User: How does this starting nanobody sit on its target, a bacterial GH16 domain-containing protein?

Target: MRSGFPLLLLPLALSAGEWREVWRDDFNGKELDWTKWSVEENGHGGGNNELQYYFDRPQNLRVEDGHLIIEARKEKVNVAGVQKDYSSARIRTKRRADWLYGRFEMSAQLPAGKGVWPAFWMLPSEEKYGGWAASGEIDIMEFKGHEPDQVHGTLHFGAPWPKNIYKGQPYRLPKGDFTSGFHVFAVEWERESFRWFVDGIQVQEQKEWNSSGGPYPAPFDQKYFLLLNLAVGGGFGGPVGAETRFPARFKVDYVRVLQR

Nanobody: QVQLVESGGGLVQAGGSLRLSCAASGRTDGLNNMGWFRQAPGKERDIVAAINLASGRLYYADSVKGRFTISRDNAKNTVYLQMNSLKPEDTAVYYCNASWYGFSPDNEGGSWGQGTQVTVSS

Co-folded model of the target and the binder:
């Protein structure tokens, strides 16, 4: 509680602008908390020509030593005629938790290697304004192994494909890269603004967007759920490098959501 | 970064056909969307057809549905626009566009070709 110094007889009065934690996963249990997360299983490539098959298996998805581990592996996969050369995992809070506005924060160590594409992002719980991206997408952190000192924050909006729009920009670490230790990635989402943070530093702000399905601030005036995944290849991730080591691990120390 | 070259335009009589080609070269990794736009004199550039190269999803503007077909040659990083039953209203410069997420002037990573003229005489 950041209520300040004085103790008042009216403790229900809170100062404006104070963030309060409303949801958290510390990944401190014996397994993933299935009341918070569900798992995707597919190999359709996400519309991005991604090279992995997502599984619900301990090899690709587990909790270990207080961390969520999403692990990509190089292995031949043939599931119902879908053939892939990599496996990984993708989880989401869909139908378990969603939010309208807030601070969305993750502490993670990103995987190394050309061709890895970890992401922390959000999709709307309902397609209130039409198909993607008229109902939006919020990308808190995307990383590609080809540029290990950079992460991206992006909004997708506008009209349904193919008339969708995206806006974002990279942030480059001053020293080192995102693979050697844990970093904190966050977005602060308010009615008319998004601000991205890396390690407490504001790295981007956006205040302008639109939707063909409704007036501003659509599509970002509805509830969104969280996603975490480690994709391999695809458009953003790029080709897998000859020296890329597998397994590659996306390690998450915590995810939390605050609101005010 | 990505170079797009359109070809196959020309002069054709109403009711005729043309086949446009768009060849992509350079950094083509990450191109998930390719599409055709057209711009008539004094008009804004409008989308005609699009294909998502990963999923195969297709889009056609209402004005060309049933007459135009977009297709691809994955081995050559090339998309085609088969234009049948052409009308004088189809007269325009046709542009190819490629991008990662979609087709907007503000989208990063998008690229435009120089265009190819299609003229449909009555």
């Amino acid at each position: 509680m950041r209520s300040g110094f004085p103790l008042l007889l009216l403790p229900l009065a809170l100062s404006a602008g104070e963030w309060r934690e409303v949801w958290r996963d510390d990944f401190n249990g014996k397994e993933l908390d299935w009341t918070k997360w569900s798992v995707e299983e597919n190999g359709h490539g996400g519309g991005n020509n991604e090279l992995q098959y997502y599984f619900d298996r301990p090899q690709n998805l587990r909790v270990e030593d207080g961390h969520l581990i999403i692990e990509a592996r190089k292995e031949k996969v043939n599931v119902a005629g879908v053939q892939k050369d990599y496996s990984s995992a993708r989880i989401r809070t869909k139908r378990r938790a969603d939010w309208l506005y807030g601070r969305f924060e993750m502490s993670a160590q990103l995987p190394a290697g050309k061709g890895v594409w970890p992401a922390f992002w959000m999709l709307p719980s309902e397609e209130k304004y039409g198909g993607w991206a008229a109902s939006g997408e919020i990308d808190i952190m995307e990383f590609k192994g080809h540029e290990p000192d950079q992460v991206h924050g992006t909004l997708h909006f506008g009209a349904p494909w193919p008339k969708n729009i995206y806006k974002g920009q990279p942030y480059r670490l001053p020293k080192g890269d995102f693979t050697s230790g844990f970093h904190v990635f966050a977005v602060e989402w308010e009615r008319e603004s998004f601000r991205w943070f890396v390690d407490g530093i504001q790295v981007q702000e956006q205040k302008e967007w639109n939707s063909s399905g409704g007036p501003y601030p659509a599509p970002f005036d509805q509830k969104y759920f969280l996603l975490l995944n480690l994709a391999v290849g695809g458009g953003f991730g790029g080709p897998v490098g000859a020296e890329t080591r597998f397994p590659a691990r996306f390690k998450v120390d915590y995810v939390r959501v605050l609101q005010r | 970064q990505v170079q797009l070259v359109e070809s196959g335009g020309g002069l054709v009589q109403a009711g005729g056909s043309l086949r446009l080609s768009c060849a992509a070269s350079g950094r083509t990794d990450g191109l998930n969307n390719m599409g055709w736009f057209r711009q008539a004199p004094g008009k804004e550039r409008d989308i005609v057809a699009a294909i998502n190269l990963a999923s195969g999803r297709l889009y056609y503007a209402d004005s060309v549905k049933g007459r135009f077909t977009i297709s691809r040659d994955n081995a050559k990083n090339t998309v085609y626009l088969q234009m049948n039953s052409l009308k004088p209203e189809d007269t325009a410069v046709y542009y190819c566009n490629a991008s990662w997420y979609g087709f907007s002037p503000d989208n990063e990573g998008g690229s435009w070709g120089q265009g190819t003229q299609v003229t449909v005489s009555s």

Reply: All structures and binding outcomes here are computed predictions, not measurements. Numbering is sequential along each chain, not by an antibody scheme.

The binder's CDR2 gathers around target Trp161 and Pro162, while CDR3 hydrogen-bonds along the target stretch from Pro162 to Tyr166. In CDR1, binder Asn32 rests on target Asn48, and binder Asn33 hydrogen-bonds to target Trp161.

User: Does mutating binder Asp29 to Tyr push affinity up or down?

Reply: Up, in the prediction. The CDR1 aspartate only grazes target Gly235 and Pro239, whereas tyrosine lies against Gly238 and Pro239. A broad ring probably suits this uncharged loop better than a short carboxylate. This mutant becomes the current lead.

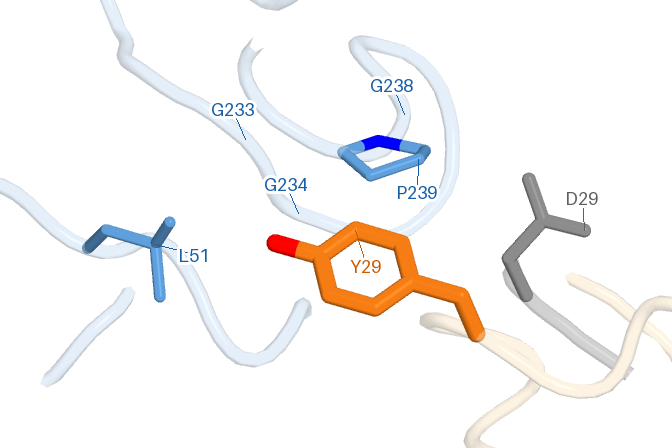
Asp29 to Tyr near target Gly238 and Pro239, with the old side chain gray, the new one orange and target residues blue. Each close-up shows one of several predicted models, with close polar atoms joined by dashes; some don't hold up in repeat predictions, and the text doesn't count them.

User: Quick check on Gly30 to Ser: gain, loss, or wash?

Reply: A predicted wash, so the lead stays. Glycine skims target Gly234 and Gly235, and serine skims only Gly235. Binder Asn52 loses its hydrogen bond to the target's Gly47 backbone, apparently at little cost.

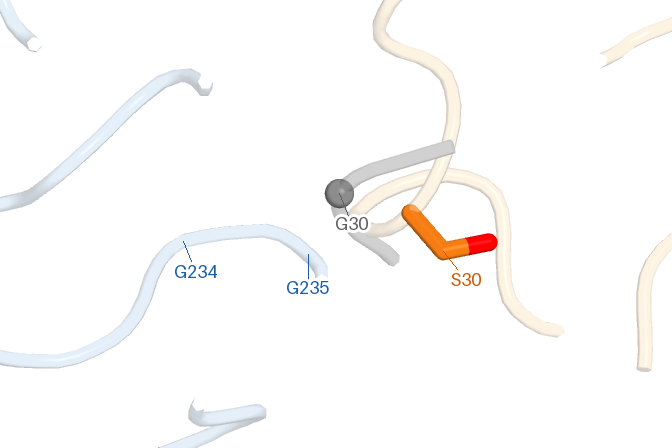
Gly30 to Ser beside target Gly234 and Gly235.

User: How do Gly30 to Ser, Phe103 to Leu and Ser104 to Asn together affect the bound state?

Reply: It is predicted to be greatly stabilised. In CDR3, Asn104 keeps serine's contact with target Ile165 and adds a hydrogen bond to the target's Lys163 backbone. Leu103 gives up phenylalanine's packing against target Pro162 but retains the backbone hydrogen bond. Elsewhere, binder Asn32 gains a bond to target Gly47. The longer reach of Asn104 may help, though this mutant cannot apportion credit. All three mutations enter the current lead.

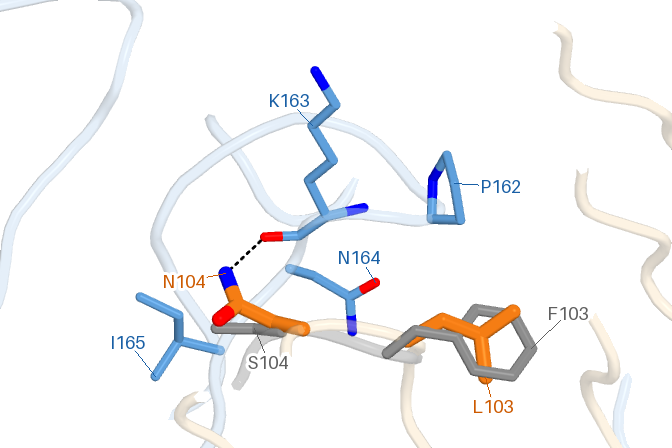
Ser104 to Asn and Phe103 to Leu along target Pro162 through Ile165.

User: With Gly102 to Lys, does the binder become less sticky?

Reply: Yes, far less by prediction, and the mutation is dropped. This CDR3 glycine lightly touches target Pro162 and Asn164, while the mutant cannot be placed reliably. There may be no room for a long, charged side chain.

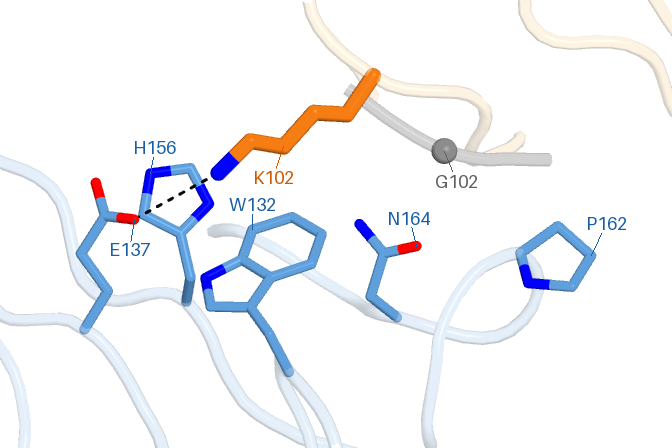
Gly102 to Lys near target Trp132, Pro162 and Asn164.

User: Do Leu31 to Gln, Ala50 to Pro and Ile51 to Lys move affinity up or down?

Reply: Sharply down, as modelled, with no dependable bound arrangement. In the lead, which stands, Ala50 nestles against target Trp161 and Pro162, while binder Leu31 and Ile51 make little or no contact. Proline could distort the start of CDR2, and polar replacements could unsettle the nanobody's own packing.

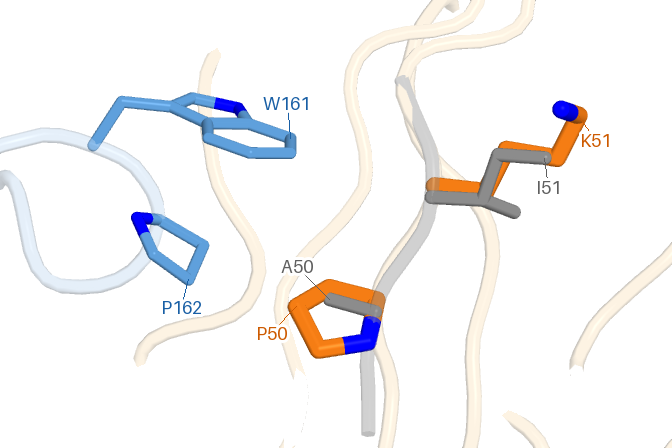
Ala50 to Pro and Ile51 to Lys beside target Trp161 and Pro162.

User: Is Arg57 to Glu a gain, loss, or wash?

Reply: A computed wash, and it is not kept. Both CDR2 side chains lean on target Trp161, suggesting that their carbon stems matter more than their charge.

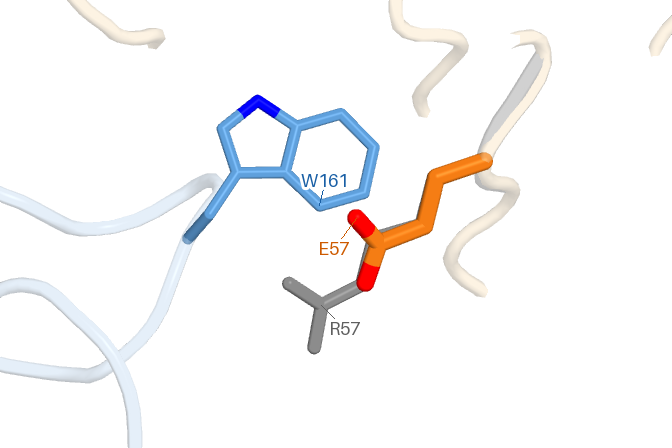
Arg57 to Glu beside target Trp161.

User: What happens to the bound state with Arg57 to Glu, Asn104 to Ser and Pro105 to Val?

Reply: It is destabilised in the prediction, so the lead holds. Serine loses asparagine's hydrogen bond to target Lys163 and only brushes Ile165. Binder position 57 still meets target Trp161, and neither residue at 105 makes steady contact. The lost bond is a plausible cause, but removing proline could also loosen CDR3.

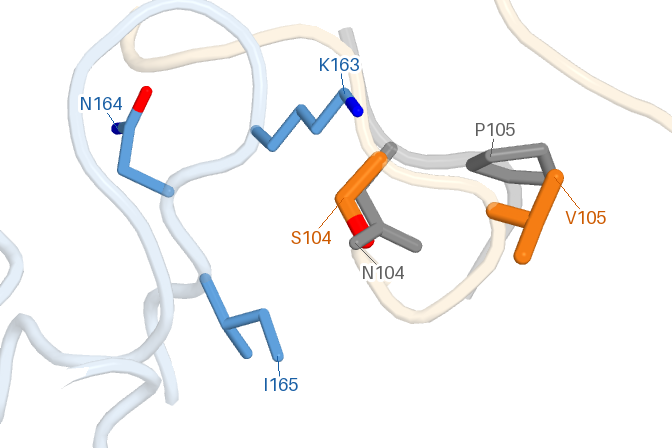
Asn104 to Ser and Pro105 to Val near target Lys163, Asn164 and Ile165.

User: Is the binder less sticky with Asn33 to Trp, Tyr59 to Leu and Tyr101 to Trp?

Reply: Yes, it is expected to be much less sticky, and no convincing pose emerges. The lead is retained, with its hydrogen bonds from Asn33 to target Trp161 and from Tyr59 to target Lys163, and its Tyr101 against target His156 and Tyr166. Reshaping these anchors together may spoil the fit.

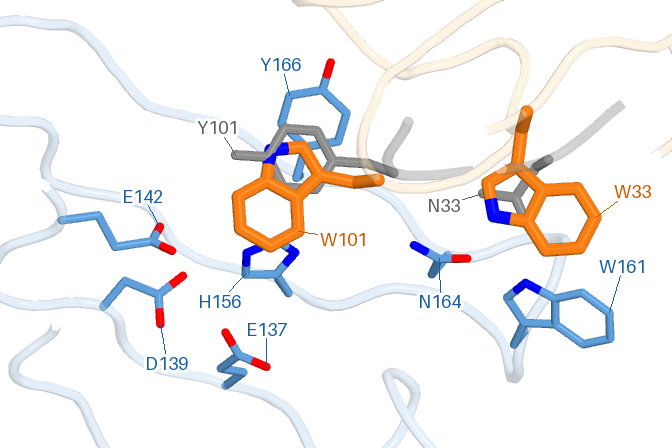
Tyr101 to Trp and Asn33 to Trp near target His156, Trp161 and Tyr166.

User: Which way does Trp100 to Pro push affinity?

Reply: Strongly up, by prediction. Tryptophan spreads over target Asn48, Trp117, Gly235 and Phe236, whereas proline sits against Tyr166. Binder Asn32 also shifts its hydrogen bond from the backbone of target Gly47 to that of Asn48. Contacts alone do not explain the gain, but proline may hold CDR3 in a favorable shape. This is now the current lead.

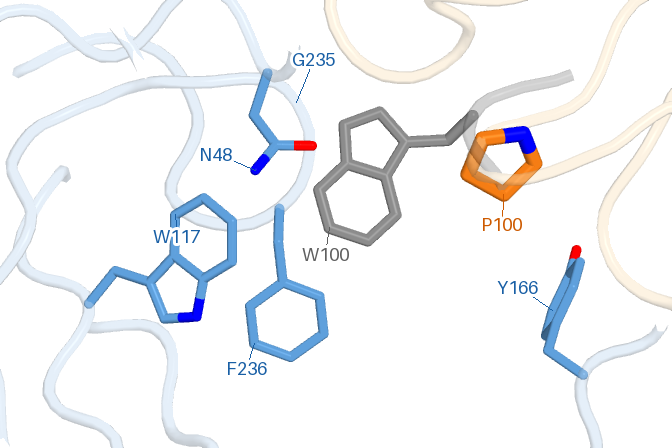
Trp100 to Pro among target Asn48, Trp117, Tyr166 and Phe236.

User: Tyr29 to Phe, Arg57 to Glu and Tyr101 to Trp: gain, loss, or wash?

Reply: A wash, as modelled, leaving the lead unchanged. Phenylalanine still covers target Gly238 and Pro239, so the hydroxyl seems dispensable, and glutamate still meets target Trp161. Binder Trp101 keeps tyrosine's contacts and also reaches target Trp117 and Phe236, without net benefit in this combination.

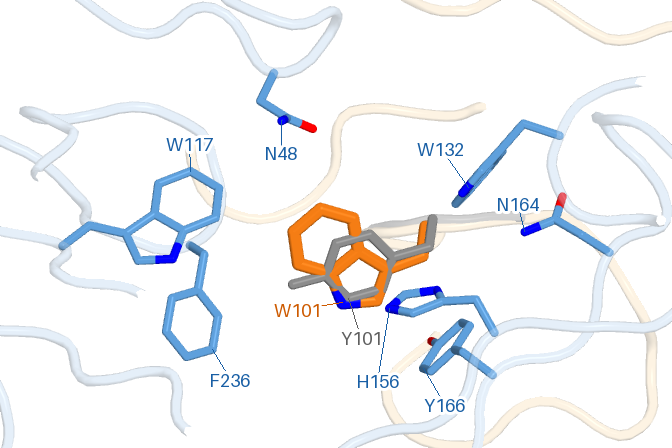
Tyr101 to Trp among target Trp117, His156, Tyr166 and Phe236.

User: How would you characterise the bound state with Tyr101 to His, Leu103 to Gly and Gly109 to Ala?

Reply: Severely destabilised in the prediction, with no trustworthy pose, so none is kept. In the lead, Tyr101 and Leu103 make backbone hydrogen bonds with target Asn164 and Pro162, and binder Gly109 grazes target Tyr166. A smaller ring and a flexible glycine might undermine that pairing.

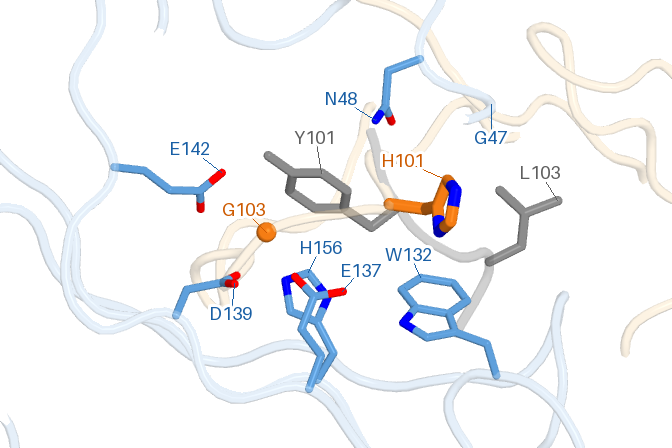
Tyr101 to His and Leu103 to Gly, laid onto the earlier design's pose, near target Trp132 and His156.

User: Does Ser99 to Val make the binder less sticky?

Reply: Yes, it is predicted to be less sticky, so serine stays. This CDR3 serine just reaches target Tyr166, while valine has no consistent contact. That small difference explains little, though a branched, nonpolar side chain may disturb the loop.

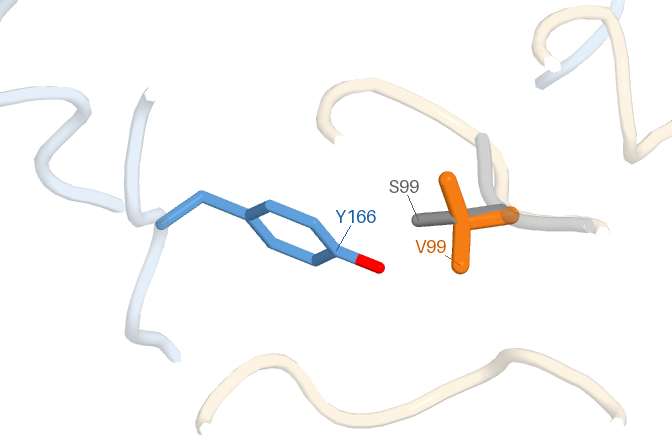
Ser99 to Val near target Tyr166.

User: Now that the lead carries Pro100, does Arg57 to Glu send affinity up or down?

Reply: Neither direction, the prediction suggests. Either side chain again rests on target Trp161, and arginine remains.

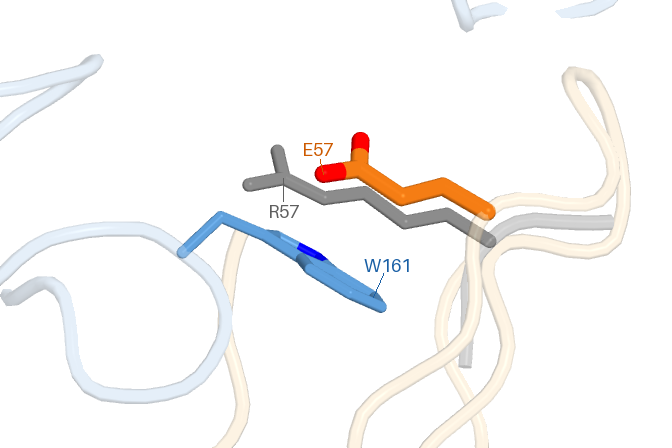
Arg57 to Glu next to target Trp161.

User: Are Tyr29 to Arg, Tyr59 to Phe and Tyr101 to Lys together a gain, loss, or wash?

Reply: A large predicted loss, so the lead stands. Arginine keeps target Pro239 but lets go of Gly238, and phenylalanine lacks the hydrogen bond to target Lys163. Lysine preserves tyrosine's contacts, although a flexible chain probably replaces a ring poorly. Binder Pro100 also loses its packing with target Tyr166. No single mutation can be blamed.

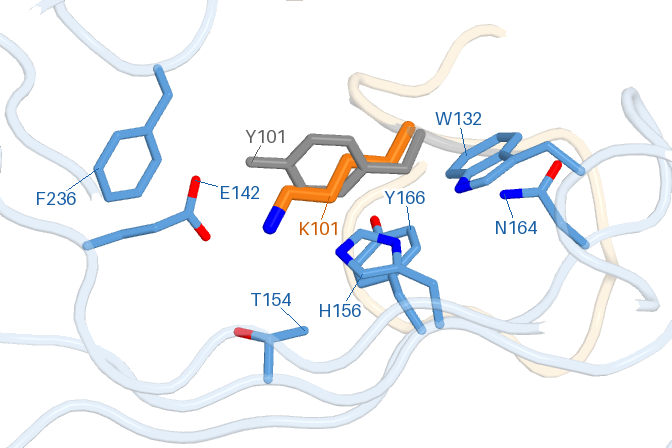
Tyr101 to Lys among target His156, Asn164 and Tyr166.

User: What do Ser30 to Tyr, Pro100 to Ala and Gly109 to Ile do to the bound state?

Reply: They destabilise it, as computed, and are left behind. Tyrosine presses more closely than serine on target Gly235, and isoleucine turns a glancing contact with target Tyr166 into packing and a backbone hydrogen bond. Alanine, however, scarcely reaches that ring. Losing proline's contact and rigidity may outweigh the additions.

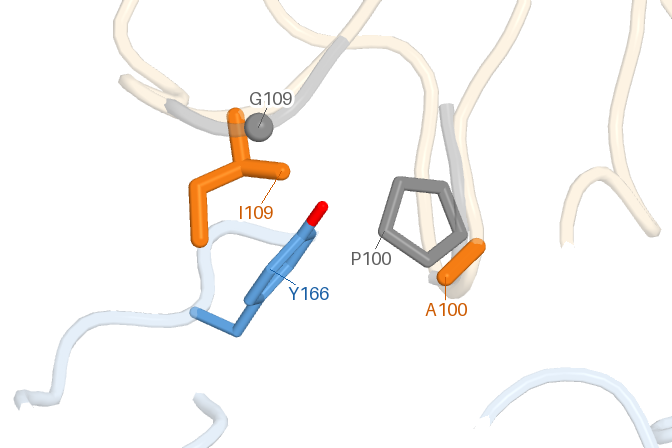
Gly109 to Ile and Pro100 to Ala around target Tyr166.

User: With Arg57 to Lys, is the binder less sticky?

Reply: No, about equally sticky by prediction, and the lead is unchanged. Lysine lies against target Trp161 as arginine does, consistent with a tolerant position.

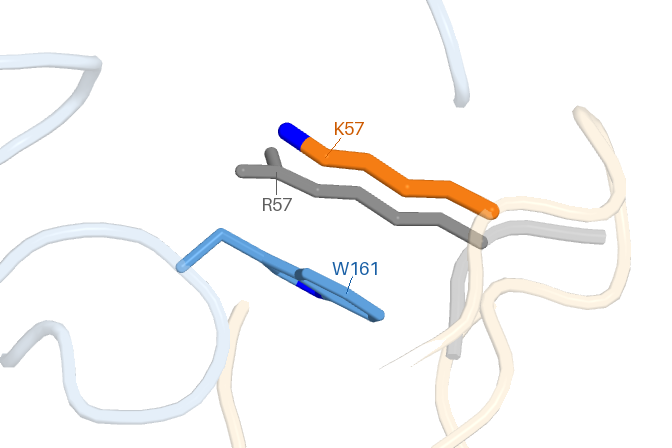
Arg57 to Lys beside target Trp161.

User: Do Ile51 to Arg, Pro100 to Val and Asn104 to Trp raise or lower affinity?

Reply: They lower predicted affinity greatly and are not adopted. Tryptophan contacts target Lys163 and Ile165 without asparagine's hydrogen bond, and valine only skims target Tyr166, Gly235 and Phe236. Binder Asn32 loses its bond to target Asn48. Arginine, like isoleucine, hardly meets target Trp161, but might disturb the nanobody itself. Any of these could contribute.

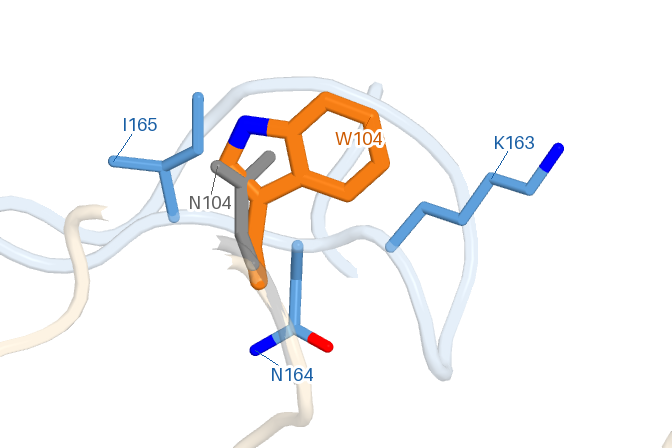
Asn104 to Trp near target Lys163, Asn164 and Ile165.

User: Which design comes out best overall?

Reply: The one carrying Asp29 to Tyr, Gly30 to Ser, Trp100 to Pro, Phe103 to Leu and Ser104 to Asn. It is predicted to bind far better than the start, with a confidently modelled interface.

Final design: QVQLVESGGGLVQAGGSLRLSCAASGRTYSLNNMGWFRQAPGKERDIVAAINLASGRLYYADSVKGRFTISRDNAKNTVYLQMNSLKPEDTAVYYCNASPYGLNPDNEGGSWGQGTQVTVSS

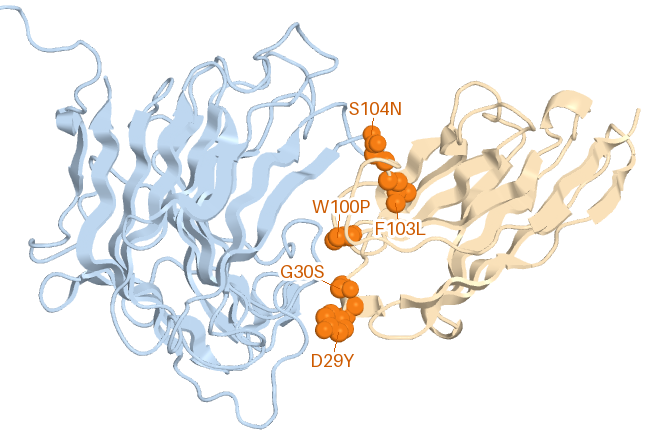
The final complex, with the target pale blue, the binder pale orange and side chains that differ from the start as orange spheres.

User: What does this target want from a binder?

Reply: The predictions favor an aromatic ring at binder position 29 against target Gly238 and Pro239, and proline at binder 100 against target Tyr166. Single mutations support both.

They also favor a CDR3 that hydrogen-bonds along target Pro162 through Tyr166, using Asn104, Asn107 and the backbone of 101 and 103. A large aromatic at binder 101, tyrosine or tryptophan, suits target His156 and Tyr166. Around target Trp161 through Lys163, the best design retains binder Asn33, a small Ala50 and Tyr59, though these are only ever mutated in combination. Binder position 57 accepts either charge.

The predictions argue against lysine at binder 102 and valine at 99. Less certainly, they disfavor charged residues at 29, 51 and 101, proline at 50, and replacing Pro100 or Asn104. Extra contact alone is no guarantee: loop shape and well-placed hydrogen bonds appear to matter more than bulk.